Design review of a nanobody against a Lachnospiraceae four helix bundle protein

Target, a four helix bundle protein from Lachnospiraceae: MVYPEGKRTEVKGAEPMNQELEMQAMDFAIHVAELVKYLREEGGNFPLCDRLLTAATGLGCDCRAWSREGSGRVLGRALLLTEEIDYVLEIALRAGYLNDKQSRPIREDCKRLRRQLETCAREIRE

Starting nanobody (VHH): DVQLQESGGGLVQAGGSLRLSCAASGSTDSIYSMGWWRQAPGKEREFVARINRYGYINLADSVKGRFTISIDSAENTLALQMNRLKPEDTAVYYCFAYIEEQYWGQGTQVTVSS

Co-folded model of the target and the binder:
Amino acid sequence: MVYPEGKRTEVKGAEPMNQELEMQAMDFAIHVAELVKYLREEGGNFPLCDRLLTAATGLGCDCRAWSREGSGRVLGRALLLTEEIDYVLEIALRAGYLNDKQSRPIREDCKRLRRQLETCAREIRE
Amino acid sequence: DVQLQESGGGLVQAGGSLRLSCAASGSTDSIYSMGWWRQAPGKEREFVARINRYGYINLADSVKGRFTISIDSAENTLALQMNRLKPEDTAVYYCFAYIEEQYWGQGTQVTVSS
Repeated sequence: MVYPEGKRTEVKGAEPMNQELEMQAMDFAIHVAELVKYLREEGGNFPLCDRLLTAATGLGCDCRAWSREGSGRVLGRALLLTEEIDYVLEIALRAGYLNDKQSRPIREDCKRLRRQLETCAREIRE
Repeated sequence: DVQLQESGGGLVQAGGSLRLSCAASGSTDSIYSMGWWRQAPGKEREFVARINRYGYINLADSVKGRFTISIDSAENTLALQMNRLKPEDTAVYYCFAYIEEQYWGQGTQVTVSS
């Protein structure tokens, strides 16, 4: 039996949940950078590549700020960035720059990050 | 649900090596990442090492160059190879796994004598 440990007793430092969020956001930004490389070089030069990469790095920076500083202000922006990223990925899919196999894993990772951020946002309001 | 069982802890002299294992069972195909945290007496739990399902690895600065994390190709088993151990590495080592929230094992004691 595995017990989750997630209730914080202090605001500062290396909360395991917050560190995992920061690491997952970096993982995600790396995958977006790899996808953008493909989209520019072999995928028809998708015109929203810069927007996609900017949003993914902004999300990563917000997750880092939350993880290291406890800055709740960035959670709202991070949540909007996950929506923007998913929207741009859907455009890439429906406009034929990506197929389902290429888009599904990265979109699922984006949704996973959004759920984590939603959890963080709920906890600071309570 | 996921169940985690650590093994491989024990007593070792400074400079020695230990290999920790973490066996995962249950809904393991949905695990995004696995890793190790440790807690020394009187200290907060601190990050040690992590590997995600894509093979991306993170190591704490304090163990870089000495510890190696891997997943057995038979899956369900995470390993932490700990080399050149120091007394400062003395702690309870916890395995964790992440799906949408963190899951923790019971821990295994590692003691390093001088």

The site covered a target loop from Lys12 to Glu15 and two helical stretches, Pro16 to Glu34 and Asp109 to Thr119. It offered nonpolar surface at Pro16, Met17 and Met23, acidic groups including Glu20, Asp27 and Asp109, and basic ones at Arg112 and Arg115. The nanobody met it with all three CDR loops and part of its framework. Residues are numbered sequentially along each chain, without an antibody numbering scheme.

All structures and binding effects described here were computed, and only experiments could confirm them. Each mutant was made from and compared with the reference, meaning the best design up to that point, initially the starting nanobody.

1. R50K, in CDR2, reduced predicted binding. The binder's Arg50 had formed salt bridges with target Glu20 and Asp27 while lying against Met23. The lysine mutant could not be placed reliably on the target. Lysine kept the charge, so the loss suggested a need for arginine's longer reach and broad guanidinium group, which can engage acids two helical turns apart.

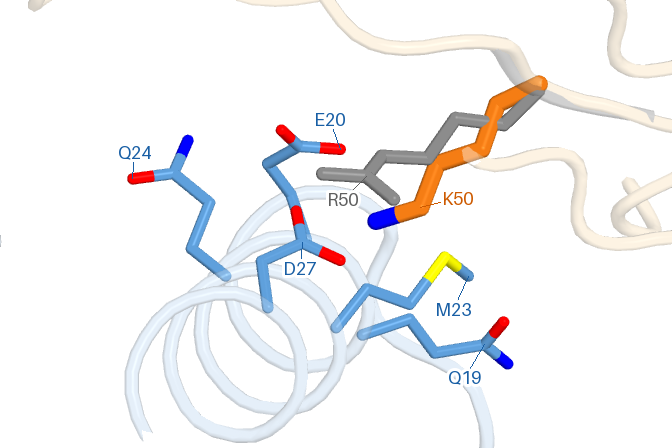
R50K laid onto the reference pose near target Glu20, Met23 and Asp27, with the old side chain gray, the new one orange and target residues blue. Here and below, any dashes link polar atoms that lie close in one sampled model; the text goes by what most predictions agree on, which may be fewer bonds.

2. Y54H in CDR2 and Y98L in CDR3 together gave a predicted loss. In the reference, Tyr54 had rested against target His31 and hydrogen-bonded to Asp109, while Tyr98 had contacted target Glu20 and Gln24 and hydrogen-bonded to Gln116. Removing both tyrosine hydroxyls might have cost those bonds, but the mutant's position was uncertain and the two effects could not be separated.

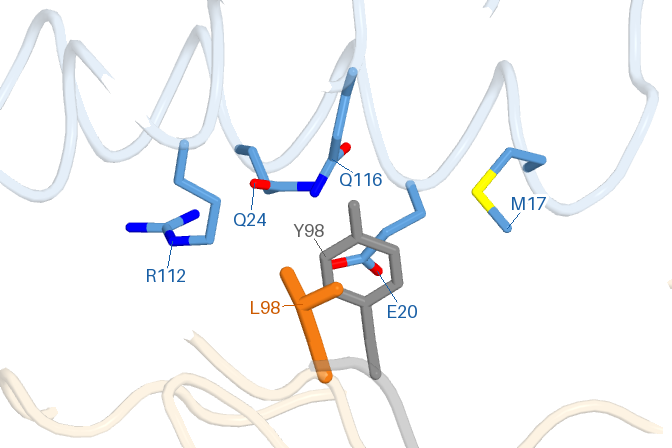
Y98L with target Met17, Glu20, Gln24, Arg112 and Gln116.

3. With R50N, predicted binding was reduced. No dependable model of the complex emerged. Asparagine is neutral and much shorter than arginine, so it could not reproduce the salt bridges to target Glu20 and Asp27. Taken with the lysine result, this implied that neither a polar group nor a positive charge alone was enough here.

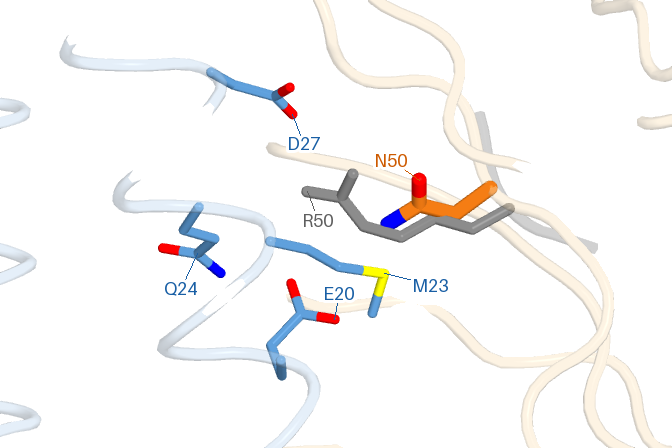
R50N laid onto the reference pose beside target Glu20, Met23, Gln24 and Asp27.

4. Y56N, in CDR2, left predicted binding essentially unchanged. Tyr56 had lain across target Asp27, Ile30 and His31, with a hydrogen bond to His31, whereas Asn56 only grazed Asp27 and His31. The nanobody shifted, and its Trp37 lost contact with target Ala14. Giving up these contacts at no evident cost suggested that this edge of the site contributed little. The starting design remained the reference.

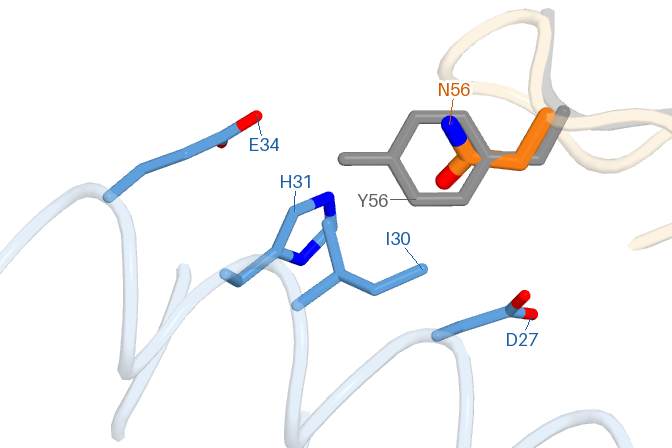
Y56N with target Asp27, Ile30, His31 and Glu34.

5. Y32N, Y54S and Y98G, one in each CDR, produced a predicted gain. Asn32 kept the contact with target Arg112 but gave up Tyr32's contact with Gln24 and hydrogen bond to Asp27. Ser54 had no consistent partner, and Gly98 only brushed target Glu20 and Gln24. The nanobody moved, bringing its Asn52 against target Asp27, its Phe96 against Glu20 and its Ile99 backbone into a hydrogen bond with Gln24, while its Trp37 and Tyr56 lost some contacts. Removing bulky rings may have let it settle more favorably, although no single replacement could be credited. This mutant became the reference.

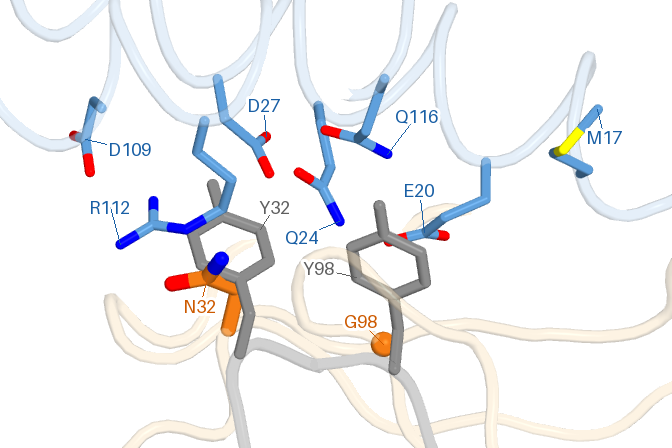
Y32N and Y98G with target Glu20, Gln24, Asp27, Arg112 and Gln116.

6. Q102M, in CDR3, greatly improved predicted binding. Gln102 had touched target Met17 and hydrogen-bonded to its backbone. Met102 gave up that bond but spread across target Pro16, Met17 and Glu20. Elsewhere, binder Phe47 gained contact with target Gln19, and binder Phe96 left Glu20. A flexible, nonpolar side chain probably suited the proline and methionine surface better than an amide, which is costly to strip of water. Met102 was carried forward in the new reference.

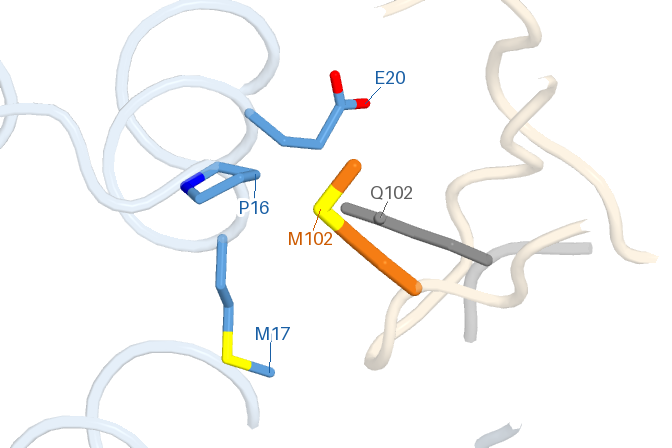
Q102M with target Pro16, Met17 and Glu20.

7. Combining S33H in CDR1 with E100L in CDR3 caused a large predicted loss. Ser33 had hydrogen-bonded to target Glu20, and Glu100 had lain against target Arg112 and Arg115, forming a salt bridge with the latter. The mutant's orientation was unresolved. Histidine may have crowded the serine's position, and leucine could not pair with an arginine's charge, so either or both could have been responsible.

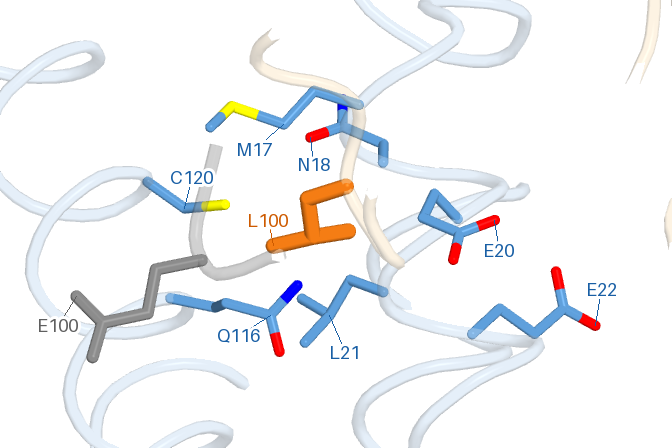
E100L laid onto the reference pose, with target residues including Met17, Glu20, Leu21 and Gln116.

8. S33T and N58V sharply reduced predicted binding. The binder's Ser33 had bonded to target Glu20, and its Asn58 had rested on Met23. Threonine keeps a hydroxyl and valine might seem a natural partner for methionine, yet the model gave no trustworthy arrangement. Both new residues branch next to the backbone, which may have been hard to accommodate, but neither was tested alone.

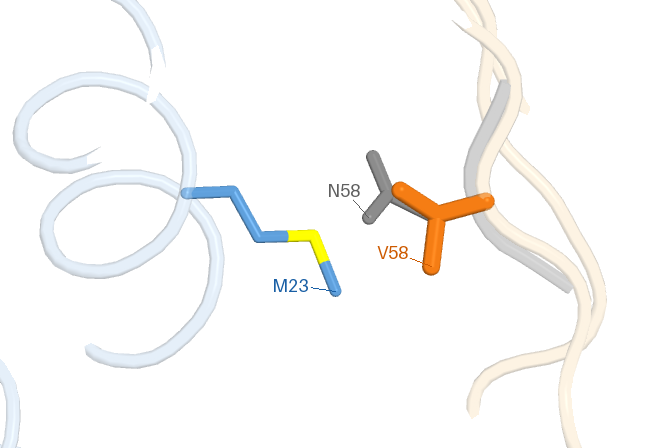
N58V laid onto the reference pose beside target Met23.

9. The mutant carrying S33I, R50K and I99K showed a large predicted loss. Its contacts could not be established. It lacked the serine hydroxyl that had bonded to target Glu20 and the arginine that had bridged Glu20 and Asp27, so a disrupted polar network was a plausible cause. Ile99 had bonded to target Gln24 through its backbone, leaving the role of its side chain unclear.

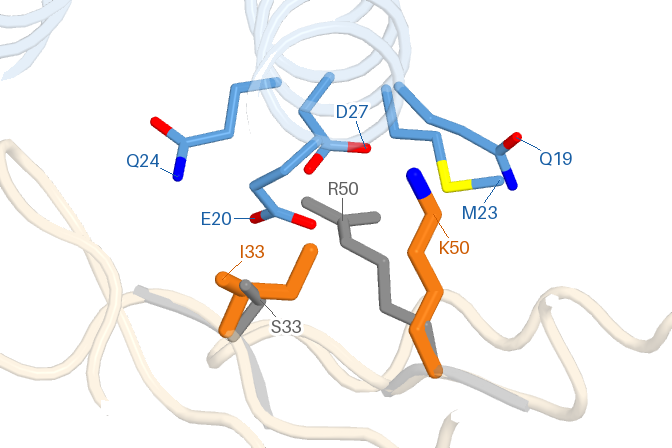
R50K and S33I laid onto the reference pose near target Glu20, Met23, Gln24 and Asp27.

10. R50K alone, now on the reference containing Met102, greatly reduced predicted binding. Arg50 had still paired with target Glu20 and Asp27 in this background, and lysine again left the complex poorly defined. The preference for arginine thus survived changes in all three CDRs. This replacement could by itself have accounted for the preceding loss.

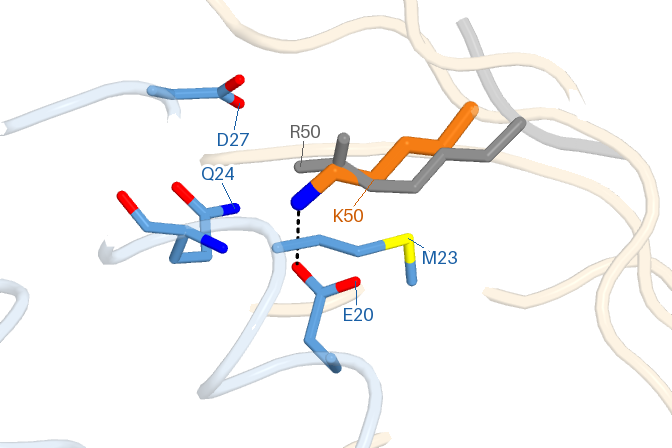
R50K with target Glu20, Met23, Gln24 and Asp27.

11. N32Y, E100D and M102F led to a large predicted loss. Tyr32 recovered its contact with target Gln24 and its hydrogen bond to Asp27. The shorter Asp100, however, lost the salt bridge to target Arg115, and Phe102 met target Met17 and Glu20 but missed Pro16. The binder's Ile99 backbone switched from target Gln24 to Gln116, and binder Phe47 and Asn52 lost packing against Gln19 and Asp27, respectively. The recovered bond evidently did not offset the other changes, whose individual costs were unknown.

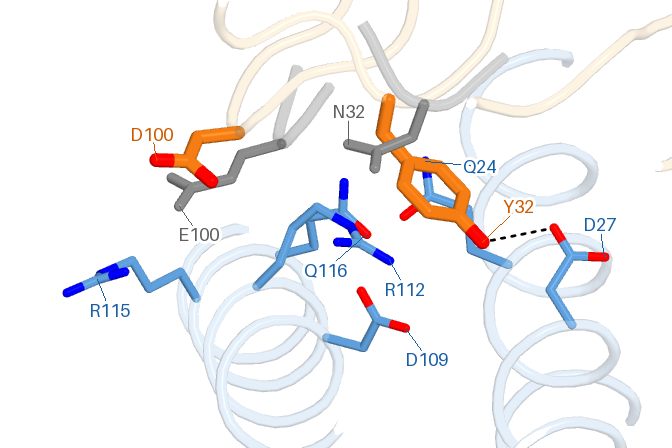
N32Y and E100D with target Gln24, Asp27, Arg112, Arg115 and Gln116.

12. G98Y and M102Q restored two starting residues, and predicted binding was greatly reduced. Gly98 had made only glancing contact with target Glu20 and Gln24, while Met102 had covered target Pro16, Met17 and Glu20. The mutant could not be positioned with confidence. Undoing the large gain from methionine was the simplest explanation, though the tyrosine may also have contributed.

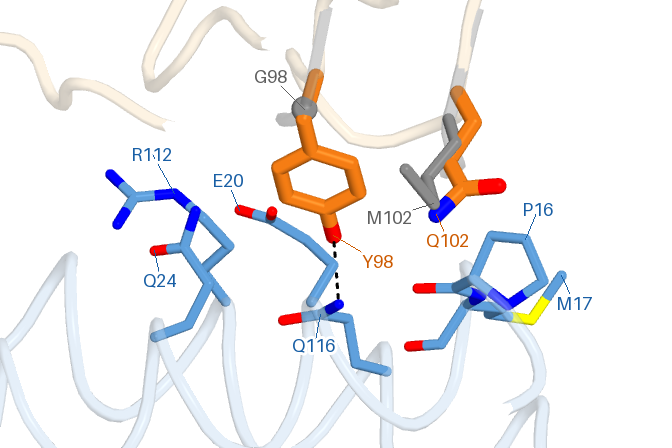
M102Q and G98Y with target Pro16, Met17, Glu20, Gln24 and Gln116.

13. N52Y, in CDR2, brought a large predicted loss. Asn52 had sat against target Asp27 and hydrogen-bonded to it. No reliable geometry was available for the mutant, but a bulky ring was unlikely to present its hydroxyl where the short amide had donated that bond.

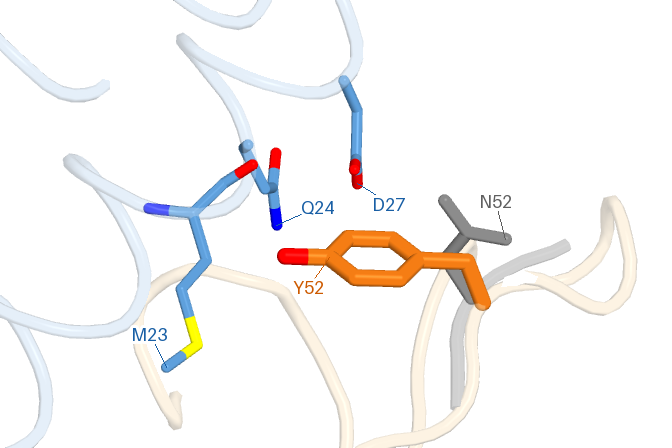
N52Y laid onto the reference pose near target Met23, Gln24 and Asp27.

14. After N52D, predicted binding was greatly reduced. Asp52 still lay against target Asp27, but a hydrogen bond had given way to two neighboring negative charges. The binder also lost the contacts of Phe47 with target Gln19, Ile99 with Gln24 and Glu100 with Arg112, while its Tyr56 gained one with Ile30. Since aspartate and asparagine are nearly the same size, the result pointed to repulsion and the missing donor.

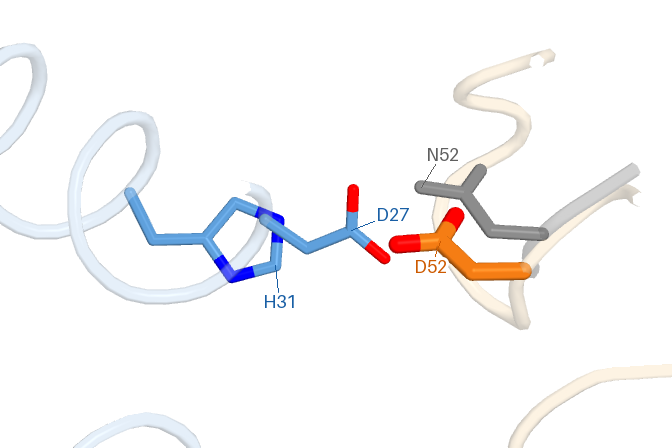
N52D with target Asp27 and His31.

15. G98F with E100D made no appreciable difference to predicted binding. Phe98 lay against target Met17, Glu20, Gln24 and Gln116, a surface glycine had hardly reached. Asp100 kept the salt bridge to target Arg115 but lost glutamate's packing against Arg112 and Arg115. Binder Ser33, Tyr56 and Phe96 gained contacts, while the Ile99 backbone lost its bond to target Gln24. Gains and losses may have cancelled, and neither replacement was kept. Aspartate could evidently reach Arg115, so its length alone did not explain mutant 11.

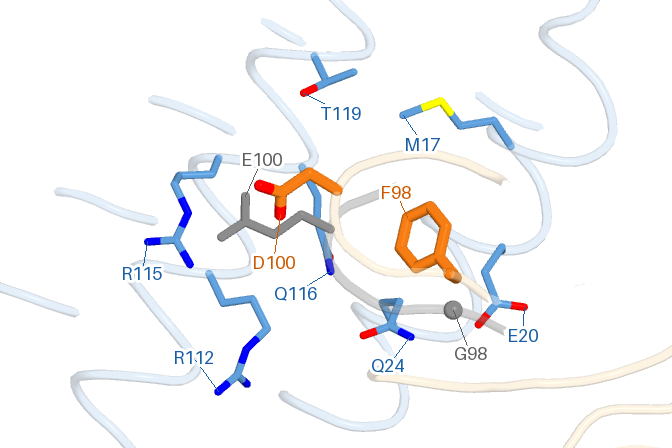
E100D and G98F with target Met17, Glu20, Gln24, Arg112, Arg115 and Gln116.

16. For N52H with I99N, the result was a large predicted loss. The reference had hydrogen bonds from Asn52 to target Asp27 and from the Ile99 backbone to target Gln24, but the mutant's model was too uncertain to show their fate. Histidine can donate a hydrogen bond, though with a different size and geometry. The loss fitted the earlier sensitivity of position 52 without excluding an effect of I99N.

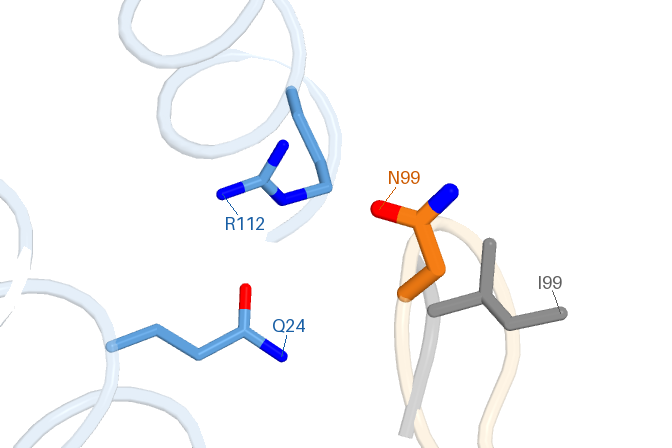
I99N laid onto the reference pose near target Gln24 and Arg112.

17. S54H and G98L improved predicted binding. Where serine had lacked a stable partner, His54 touched and hydrogen-bonded to target Asp109. Leu98 filled the space against target Met17, Glu20, Gln24 and Gln116. Binder Trp37 regained target Ala14, binder Arg53 met Arg112, and binder Arg50 exchanged packing against Glu20 for a hydrogen bond to Gln24 while keeping its salt bridges. The binder's Asn52 no longer packed against Asp27, and its Ile99 lost the bond to Gln24. Either replacement might have driven the gain, and both entered the reference. The same residues had given a loss in mutant 2, but there they replaced tyrosines and accompanied Tyr32 and Gln102, so both the comparison and the surroundings differed.

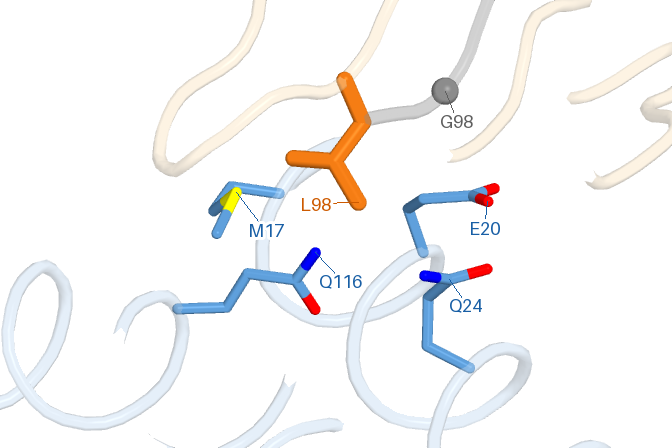
G98L with target Met17, Glu20, Gln24 and Gln116.

18. N32Y together with L98Y gave a predicted loss. Tyr32 kept the contact with target Arg112, reached Gln24 and hydrogen-bonded to Asp27. Tyr98 kept leucine's partners and added a hydrogen bond to target Gln116. Meanwhile, binder Trp37 and Arg53 lost their packing against target Ala14 and Arg112, and binder Arg50 traded its bond to Gln24 back for packing against Glu20. The local contacts did not explain the loss, although the rings may have disturbed the fit elsewhere. The reference was retained.

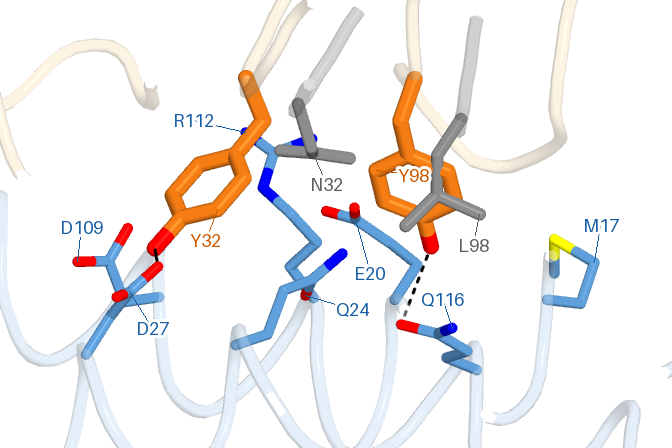
L98Y and N32Y with target Met17, Glu20, Gln24, Asp27, Arg112 and Gln116.

The best design overall was mutant 17, which differed from the start by Y32N, Y54H, Y98L and Q102M. Its predicted binding was greatly improved over the starting nanobody, and its interface was modelled with confidence.

Final sequence: DVQLQESGGGLVQAGGSLRLSCAASGSTDSINSMGWWRQAPGKEREFVARINRHGYINLADSVKGRFTISIDSAENTLALQMNRLKPEDTAVYYCFALIEEMYWGQGTQVTVSS

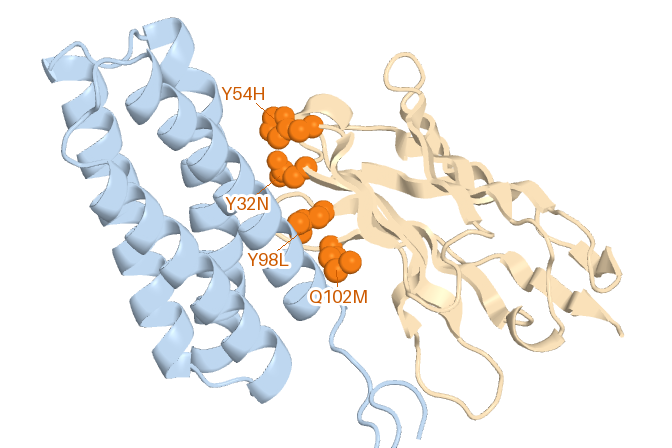
The whole final complex, with the target pale blue, the binder pale orange and the side chains that differ from the start as orange spheres.

The predictions favored a precise polar match to target Glu20 and Asp27. The binder's Arg50 bridged both acids, flanked by Ser33 bonding to Glu20 and Asn52 to Asp27. Every mutant that altered one of these three showed a predicted loss, although Ser33 was never replaced alone. The other clear preference was nonpolar cover for target Pro16 and Met17, where binder Met102 gave the only gain traceable to a single replacement. Framework Trp37, Phe47 and Trp104 lined the neighboring surface and framework Arg45 paired with target Glu15, but none of these was varied.

Around this core, the predictions favored a binder with compact Asn32, His54 facing target Asp109, medium-sized nonpolar Leu98 and an acid at position 100 near target Arg115. These preferences were less certain because they came from combined replacements, while position 56 tolerated a much smaller residue. The models argued against shortening Arg50, putting negative charge or bulk at 52, enlarging Ser33, returning glutamine to 102, or placing tyrosines at both 32 and 98, even when those tyrosines added hydrogen bonds.